The target is dephospho-CoA kinase from Chlorobiales, the enzyme that completes coenzyme A synthesis. The site is a surface of helices, strands and loops, and the binder is a nanobody, numbered sequentially along its chain.

Target sequence: MNNRPLLVGVTGGLGSGKSTVCRILAEYGCEIFEADSVARQLQVTDPVIIEGIRRLFGNEVYQMRADGVLWLDRPAIARRVFADASLLQKLNRLIHPAVYSVFQSAVDDARRKGINVLVKEAAILFESGGDTLLDCIVVVTADRELRIQRALQRGGASREDIIRRINAQWPQEELVRRADYVIDNSGTFDQLKSRTRQVYELIVRDAL

Starting nanobody: EVQLVESGGGLVQAGGSLRLSCVASGINFRFALMAWYRQPPGNERDWVATIFDKNINYADSVKGRFTVSRDNAKNTLYLQMNSLEPEDTATYYCWDYNTDIWGQGTLVTVSS

Modelled complex:
């Protein structure tokens, strides 16, 4: 009997709705490892990462807020790494080992708790090599215009900025070619729930 | 709905110990960045400690005396406070980074 949980990746482009799929999977008892959130939290807690970011971007990207919370100027970092691929690569090399360590701890915890499925949710899964060692990959898709409208509704970015970010990602078609399963989120929420259930049942069946 | 509930406060003599608890609901607790803060009477809220996964950081004033831990099965964050001093008298709060939600607080009074 394999005591290891099934490791399922969930990814998708900006505005596809991968987090919604993961919330549905959580209702089935899946544990959700939100890789992007973990990475953000490490950037304000892990001493090695904090020192590395200060070296790469300068001390001024960090501020201790009046309430004692360490704040990181993520927009400033984003602008610099967008303009400098070498800097982006150095940042990723700094962060990736720590995210991997947290993920391995999560796998061990899931095994001890008897969790059958551990989901790794990441915006950049294939691009980072984060799909390595996962048992299967789910790609969440949606029509391009729907993705733009959903990102606009979140606020904080212009349509031009959203399109620029979408265009900087791998094309959705490339993600689909590499996926083991595809969940389209271009329809209603009920359609999304039904498709997510179908895919979940196939994933669990194939593991037996 | 996110909810954080602290407990375990009370009156203790200097040199004594207390263990505070913070029960969390409505968050992905296993992967939460959480912190303890305190507000001494008549003063502003001060940071005490932060925990995320293996990373635990303490304010200098409590380092060596306070220990943060958590129980993921119970969604509970702990603050073990040893060698308490009158200056540790405060209302203690837990806080979740991602939601920016605070608990209601639990009062600790350290008497000389």
């Amino acid at each position: 009997m394999n005591n290891r949980p099934l490791l399922v990746g969930v990814t998708g482009g900006l505005g596809s709705g991968k987090s919604t799929v993961c919330r549905i999977l959580a209702e089935y008892g899946c544990e959700i490892f939100e890789a992007d959130s973990v990475a953000r939290q490490l950037q304000v807690t892990d001493p090695v990462i904090i020192e590395g970011i200060r070296r790469l971007f300068g001390n001024e990207v960090y501020q201790m807020r009046a309430d004692g919370v360490l704040w990181l100027d993520r927009p400033a970092i984003a602008r610099r790494v967008f303009a400098d691929a070498s800097l982006l690569q150095k940042l990723n090399r700094l962060i990736h080992p720590a995210v991997y360590s947290v993920f391995q701890s999560a796998v061990d915890d899931a095994r001890r708790k008897g969790i059958n499925v551990l989901v790794k949710e990441a915006a950049i899964l294939f691009e980072s090599g984060g799909d390595t060692l996962l048992d299967c990959i789910v790609v969440v898709t949606a029509d391009r215009e729907l993705r733009i409208q959903r990102a606009l509704q979140r606020g904080g970015a212009s349509r031009e900025d959203i399109i620029r970010r979408i265009n900087a990602q791998w094309p959705q078609e490339e993600l689909v070619r590499r996926a083991d399963y595809v969940i389209d989120n271009s329809g209603t929420f009920d359609q999304l729930k039904s498709r997510t259930r179908q895919v979940y049942e196939l994933i669990v069946r194939d593991a037996l | 709905e996110v909810q954080l509930v602290e407990s375990g406060g009370g009156l203790v003599q200097a040199g004594g110990s207390l263990r505070l608890s913070c029960v969390a609901s409505g968050i992905n607790f296993r992967f939460a960045l959480m912190a303890w803060y305190r507000q001494p009477p008549g003063n502003e809220r001060d940071w005490v400690a932060t925990i995320f996964d293996k990373n635990i950081n303490y304010a200098d004033s409590v380092k060596g005396r306070f220990t943060v831990s958590r129980d993921n099965a119970k969604n509970t964050l702990y603050l073990q406070m040893n060698s308490l001093e009158p200056e540790d008298t405060a209302t203690y709060y837990c806080w979740d980074y991602n939601t920016d939600i605070w608990g209601q607080g639990t009062l600790v009074t350290v008497s000389s």

All structures and binding effects here are computed, not measured. Each round mutates the parent, the best design so far.

## Round 1: Position 52

What does mutating Phe52 to Tyr in the binder's CDR2 do?

Prediction: Affinity falls sharply. Phe52 rests against the target's Val38, Gln41, Leu42 and Thr45, whereas the variant has no reliable pose. This partly hydrophobic patch may not accommodate a hydroxyl.

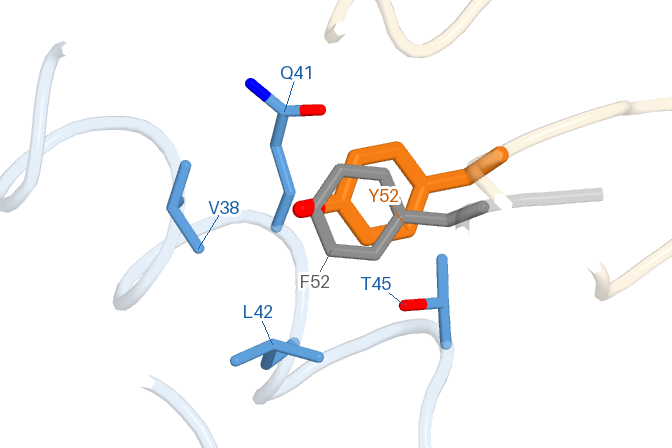
Phe52 to Tyr beside target Val38, Gln41, Leu42 and Thr45, with the old side chain gray, the new orange and the target blue. In every panel, a dashed line is a polar contact in that particular model; some don't hold up in repeat predictions, and the text doesn't count them.

## Round 2: A larger ring

How does Phe52 to Trp fare?

Prediction: The variant binds far more weakly. The model cannot place it confidently, suggesting that an aromatic ring must also fit the space.

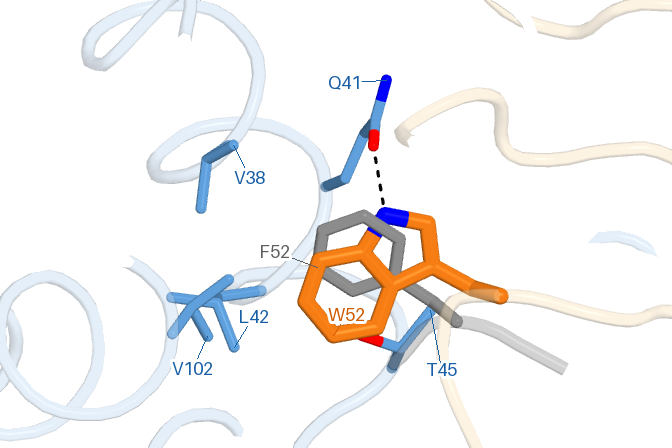
Phe52 to Trp near target Val38, Gln41 and Leu42.

## Round 3: Positions 52 and 97

What about Phe52 to Pro with Tyr97 to Thr in CDR3?

Prediction: A large loss of affinity is expected. Phe52's ring goes, as does the one lying against target Gln41 and Val69, and no dependable pose emerges. Either mutation could be responsible.

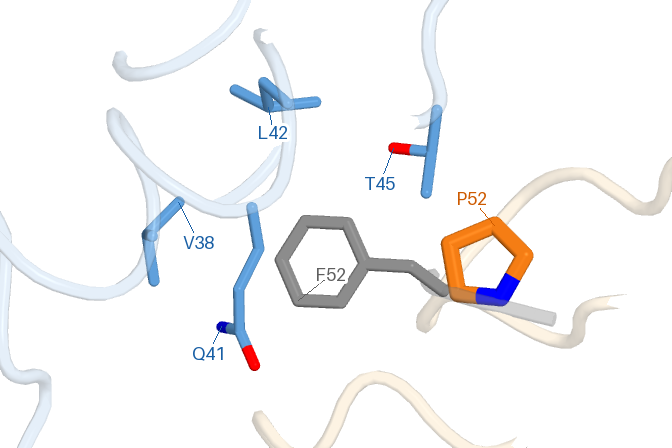
Phe52 to Pro, overlaid on the parent's pose, near target Val38 and Leu42.

## Round 4: Smaller side chains

What follows from Thr50 to Gly with Phe52 to Ser?

Prediction: Affinity drops steeply, and the pose is uncertain. Thr50 has no lasting target contact, so losing Phe52's packing is the likelier cause. The starting design remains the parent.

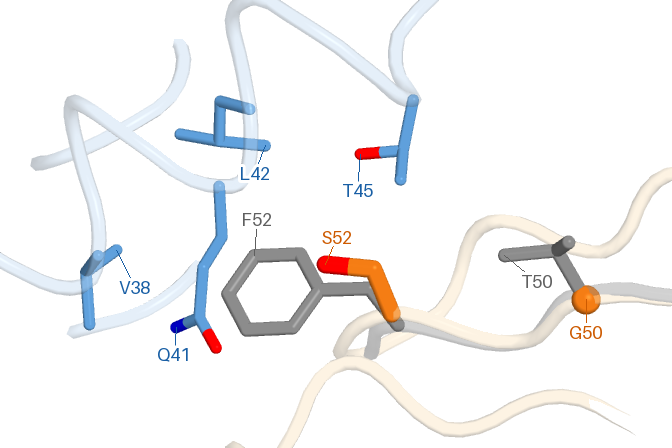
Thr50 to Gly and Phe52 to Ser, overlaid on the parent's pose, near target Val38 and Leu42.

## Round 5: Positions 54 and 57

How do Lys54 to His and Asn57 to Tyr affect CDR2?

Prediction: Affinity rises, and both carry forward. The old residues only graze target Ser101 and Thr45. Now His54 hydrogen-bonds to target Ser105, and Tyr57 lies against target Pro47, a natural partner for an aromatic ring. Elsewhere, binder Asp100 gains a salt bridge to target Arg65, while binder Phe31 and Tyr37 give up some contacts. Neither mutation can claim the gain alone.

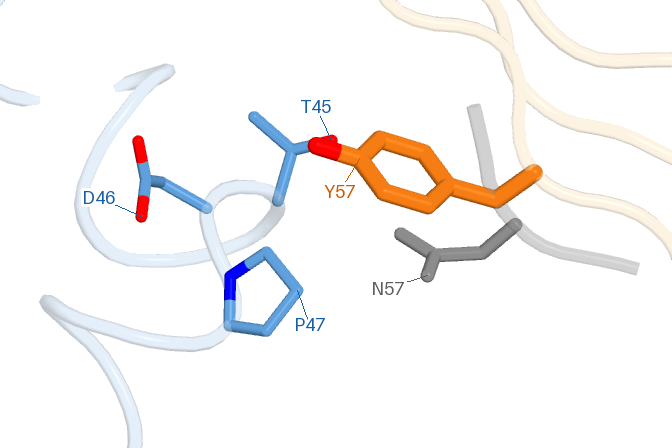
Asn57 to Tyr beside target Thr45, Asp46 and Pro47.

## Round 6: Position 30

What happens with Arg30 to Asn in CDR1?

Prediction: Binding becomes much weaker. Arg30 forms a salt bridge with target Asp109 and a hydrogen bond with target Ser105. The shorter, neutral Asn bonds to target Glu31 instead, apparently a poor substitute.

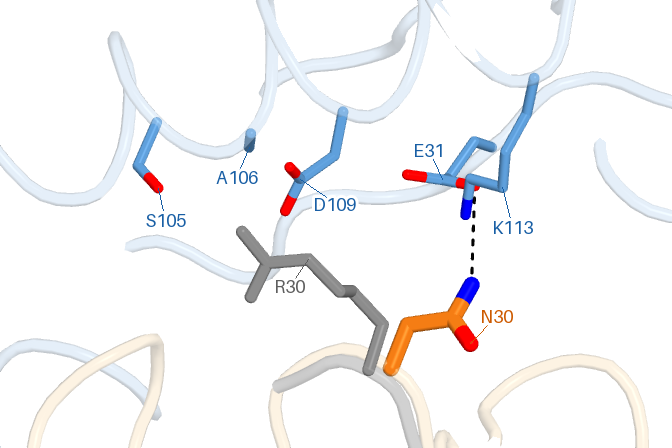
Arg30 to Asn near target Glu31, Ser105 and Asp109.

## Round 7: Positions 57 and 99

What comes of Tyr57 to Gln with Thr99 to Ser in CDR3?

Prediction: The pair is expected to reduce affinity and is dropped. Gln57 only brushes target Thr45, giving up the packing on target Pro47. Neither residue at binder position 99 holds a target contact.

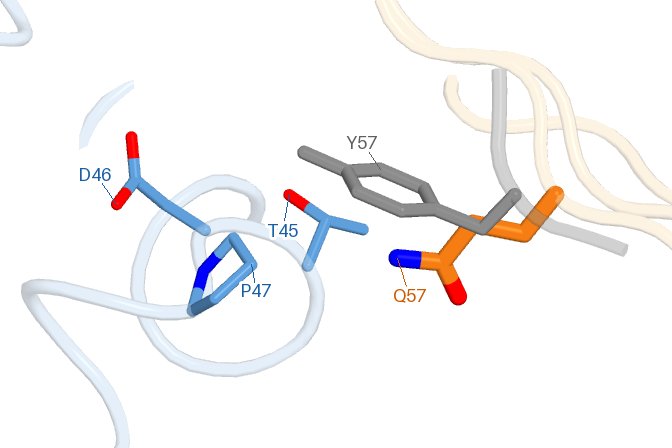
Tyr57 to Gln near target Thr45 and Pro47.

## Round 8: An amide at 52

Where does Phe52 to Gln lead?

Prediction: Affinity falls a long way, with no trustworthy pose. A flexible, polar amide probably cannot replace the ring against target Val38, Gln41 and Leu42.

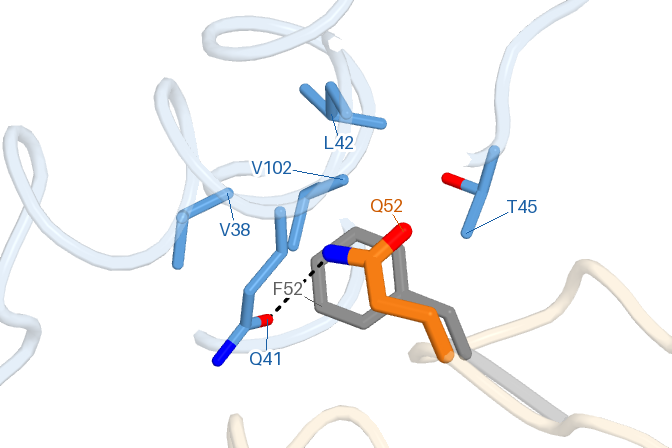
Phe52 to Gln near target Val38, Gln41 and Leu42.

## Round 9: Position 100

What does Asp100 to Ile do in CDR3?

Prediction: The design binds far more weakly. Asp100 pairs with target Arg65 but also sits near the like-charged target Asp67. Ile makes no stable contact, so the salt bridge seems to outweigh that repulsion.

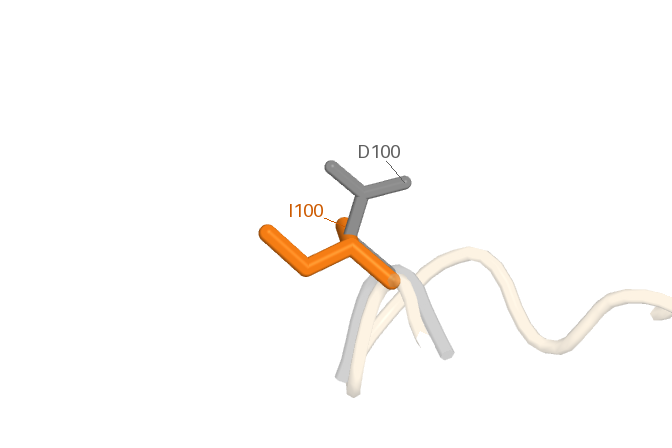
Asp100 to Ile, with the parent overlaid on the new pose and no target residue close enough to draw.

## Round 10: Position 97

How does Tyr97 to Ile compare?

Prediction: It greatly reduces affinity. In this parent, Tyr97 packs against target Gln41 and Val44 and hydrogen-bonds to target Arg74. Ile, lacking both ring and hydroxyl, merely skims target Val69. The pose moves, and despite new contacts elsewhere, binder Phe31 loses its hold on target Glu31, Ile32 and Gln41.

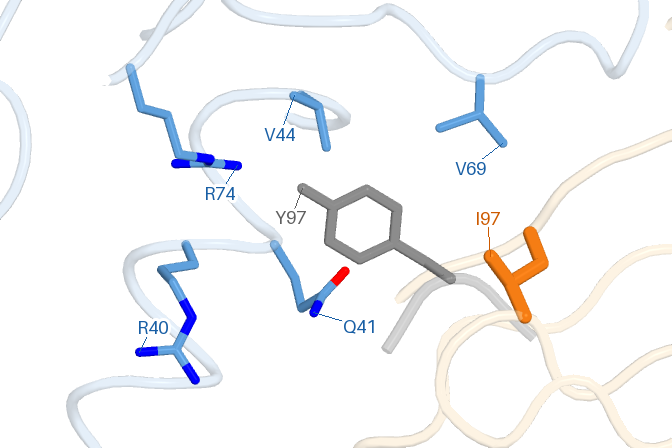
Tyr97 to Ile near target Gln41, Val44, Val69 and Arg74.

## Round 11: Position 99

What does Thr99 to Ser do alone?

Prediction: The variant binds more tightly and becomes the parent. Neither side chain steadily touches the target, so contacts do not explain the gain. The result points to Gln57 as the liability in round 7.

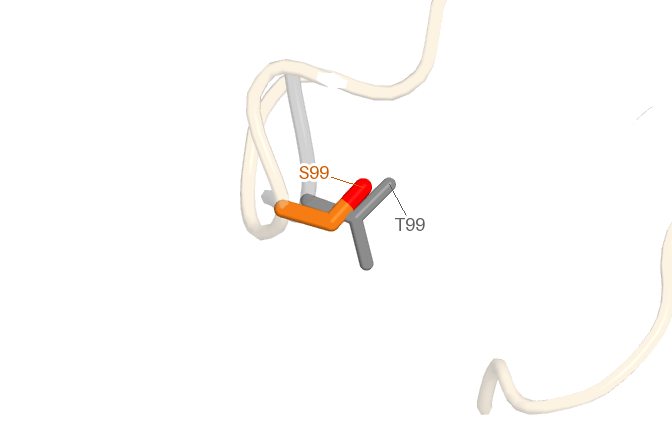
Thr99 to Ser, with no target residue close enough to draw.

## Round 12: Positions 31 and 54

What about Phe31 to Leu in CDR1 with His54 to Tyr?

Prediction: Affinity falls, and neither is kept. Phe31 spans target Glu31, Ile32, Phe33 and Ala106; Leu retains only Phe33 and the backbone hydrogen bond to target Gln41. Tyr54 packs against target Ser105 and Asp109, but keeps only the latter of His54's hydrogen bonds to them. Binder Asn28 also loses its bond to target Glu34. The two mutations' effects cannot be separated.

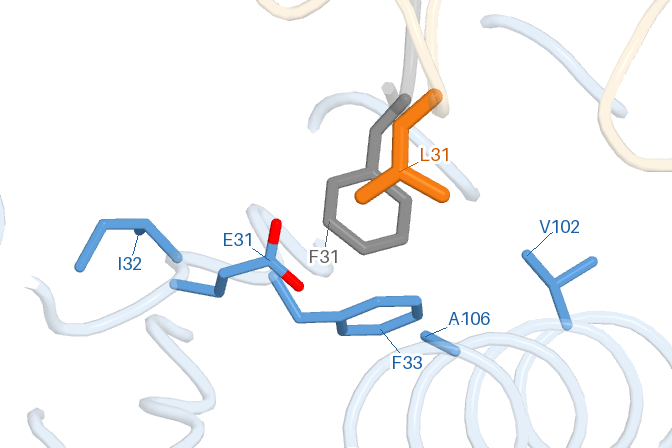
Phe31 to Leu near target Ile32, Phe33 and Ala106.

## Round 13: Position 55

How does Asn55 to Lys in CDR2 fare?

Prediction: It is expected to enhance affinity and joins the parent. Asn55 has no persistent contact here, while Lys just reaches target Asp46. Opposite charges may help, though so light a touch leaves that explanation tentative.

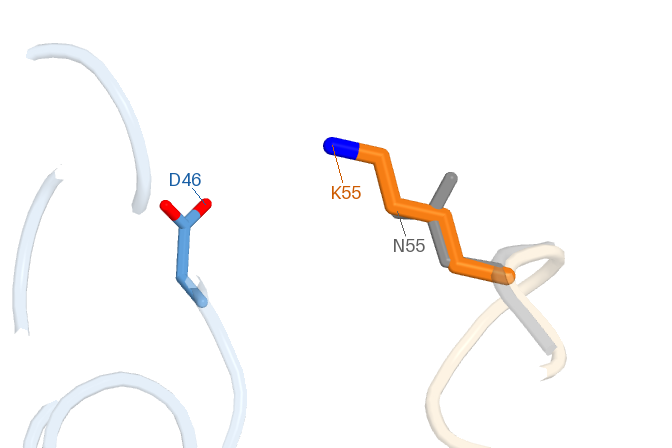
Asn55 to Lys near target Asp46.

## Round 14: Threonine at 57

What follows from Tyr57 to Thr?

Prediction: The variant binds more weakly. Thr loses the packing on target Pro47, as Gln did, suggesting that the ring matters. Binder Phe52 gains contact with target Thr45, but framework Tyr37 and Trp102 lose contacts along target residues Asp67 to Val69.

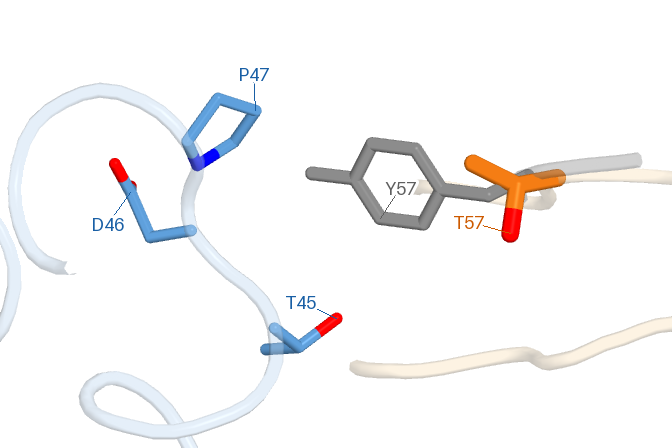
Tyr57 to Thr near target Thr45 and Pro47.

## Round 15: Leucine at 97

What does Tyr97 to Leu bring?

Prediction: Affinity falls steeply, and the model finds no convincing pose. Like Ile, Leu cannot hydrogen-bond to target Arg74, and hydrophobic bulk alone seems insufficient against target Gln41 and Val44.

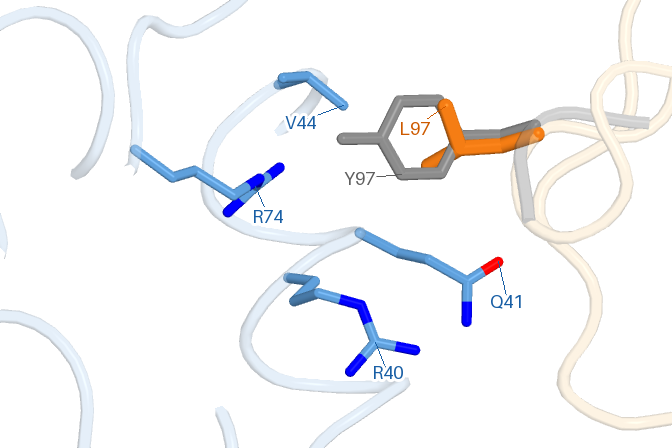
Tyr97 to Leu near target Gln41, Val44 and Arg74.

## Round 16: Positions 31 and 33

How do Phe31 to Tyr and Leu33 to Glu affect CDR1?

Prediction: Together they reduce affinity greatly. Tyr31 adds a hydrogen bond to target Glu31 but loses target Ile32. Glu33 keeps Leu's contacts with target Gln41 and Thr45, and binder Asn98 gains a bond to target Ser37. The contacts hardly explain such a loss; burying polar groups may be costly.

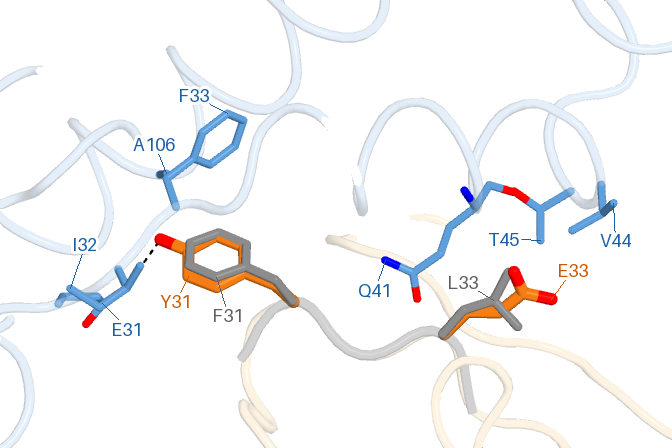
Phe31 to Tyr and Leu33 to Glu near target Glu31, Ile32, Gln41 and Thr45.

## Round 17: Positions 52 and 57

What comes of Phe52 to Arg with Tyr57 to Gln?

Prediction: Binding is much weaker, with no credible pose. Both rings are gone, one from target Val38, Gln41 and Leu42, the other from target Pro47. Both mutations probably contribute.

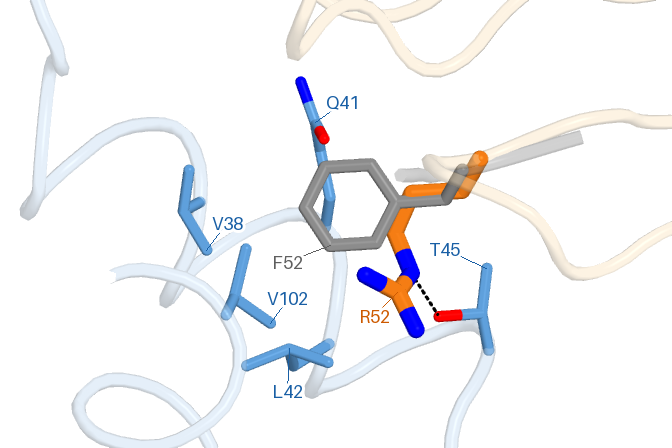
Phe52 to Arg near target Val38, Gln41 and Leu42.

## What the target wants

The best design, from round 13, carries Lys54 to His, Asn55 to Lys, Asn57 to Tyr and Thr99 to Ser. It has a confidently modelled interface and is predicted to bind far more tightly than the starting nanobody.

Final nanobody: EVQLVESGGGLVQAGGSLRLSCVASGINFRFALMAWYRQPPGNERDWVATIFDHKIYYADSVKGRFTVSRDNAKNTLYLQMNSLEPEDTATYYCWDYNSDIWGQGTLVTVSS

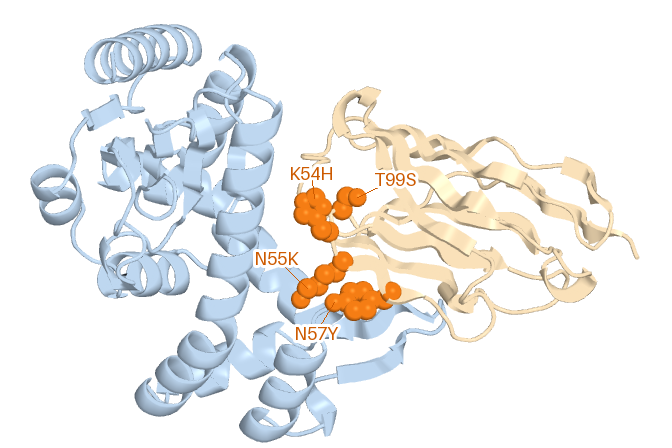
The final complex, with the target pale blue, the binder pale orange and mutated side chains as orange spheres.

The predictions favor Phe at binder position 52 against target Val38 and Leu42, and Tyr at 97, where it packs and also bonds to target Arg74. They favor opposite charges too: binder Arg30 facing target Asp109, and binder Asp100 facing target Arg65.

At the edges, they favor binder Tyr57 against target Pro47, Lys55 near target Asp46, and Ser99 for reasons unknown. Binder Phe31 and Leu33, whose backbones bond to target Gln41, and His54, near target Ser105, look worth keeping, though each was only mutated in combination.

The predictions argue against larger or more polar residues at 52, aliphatic residues at 97, small or polar replacements for the ring at 57, and removing either salt bridge.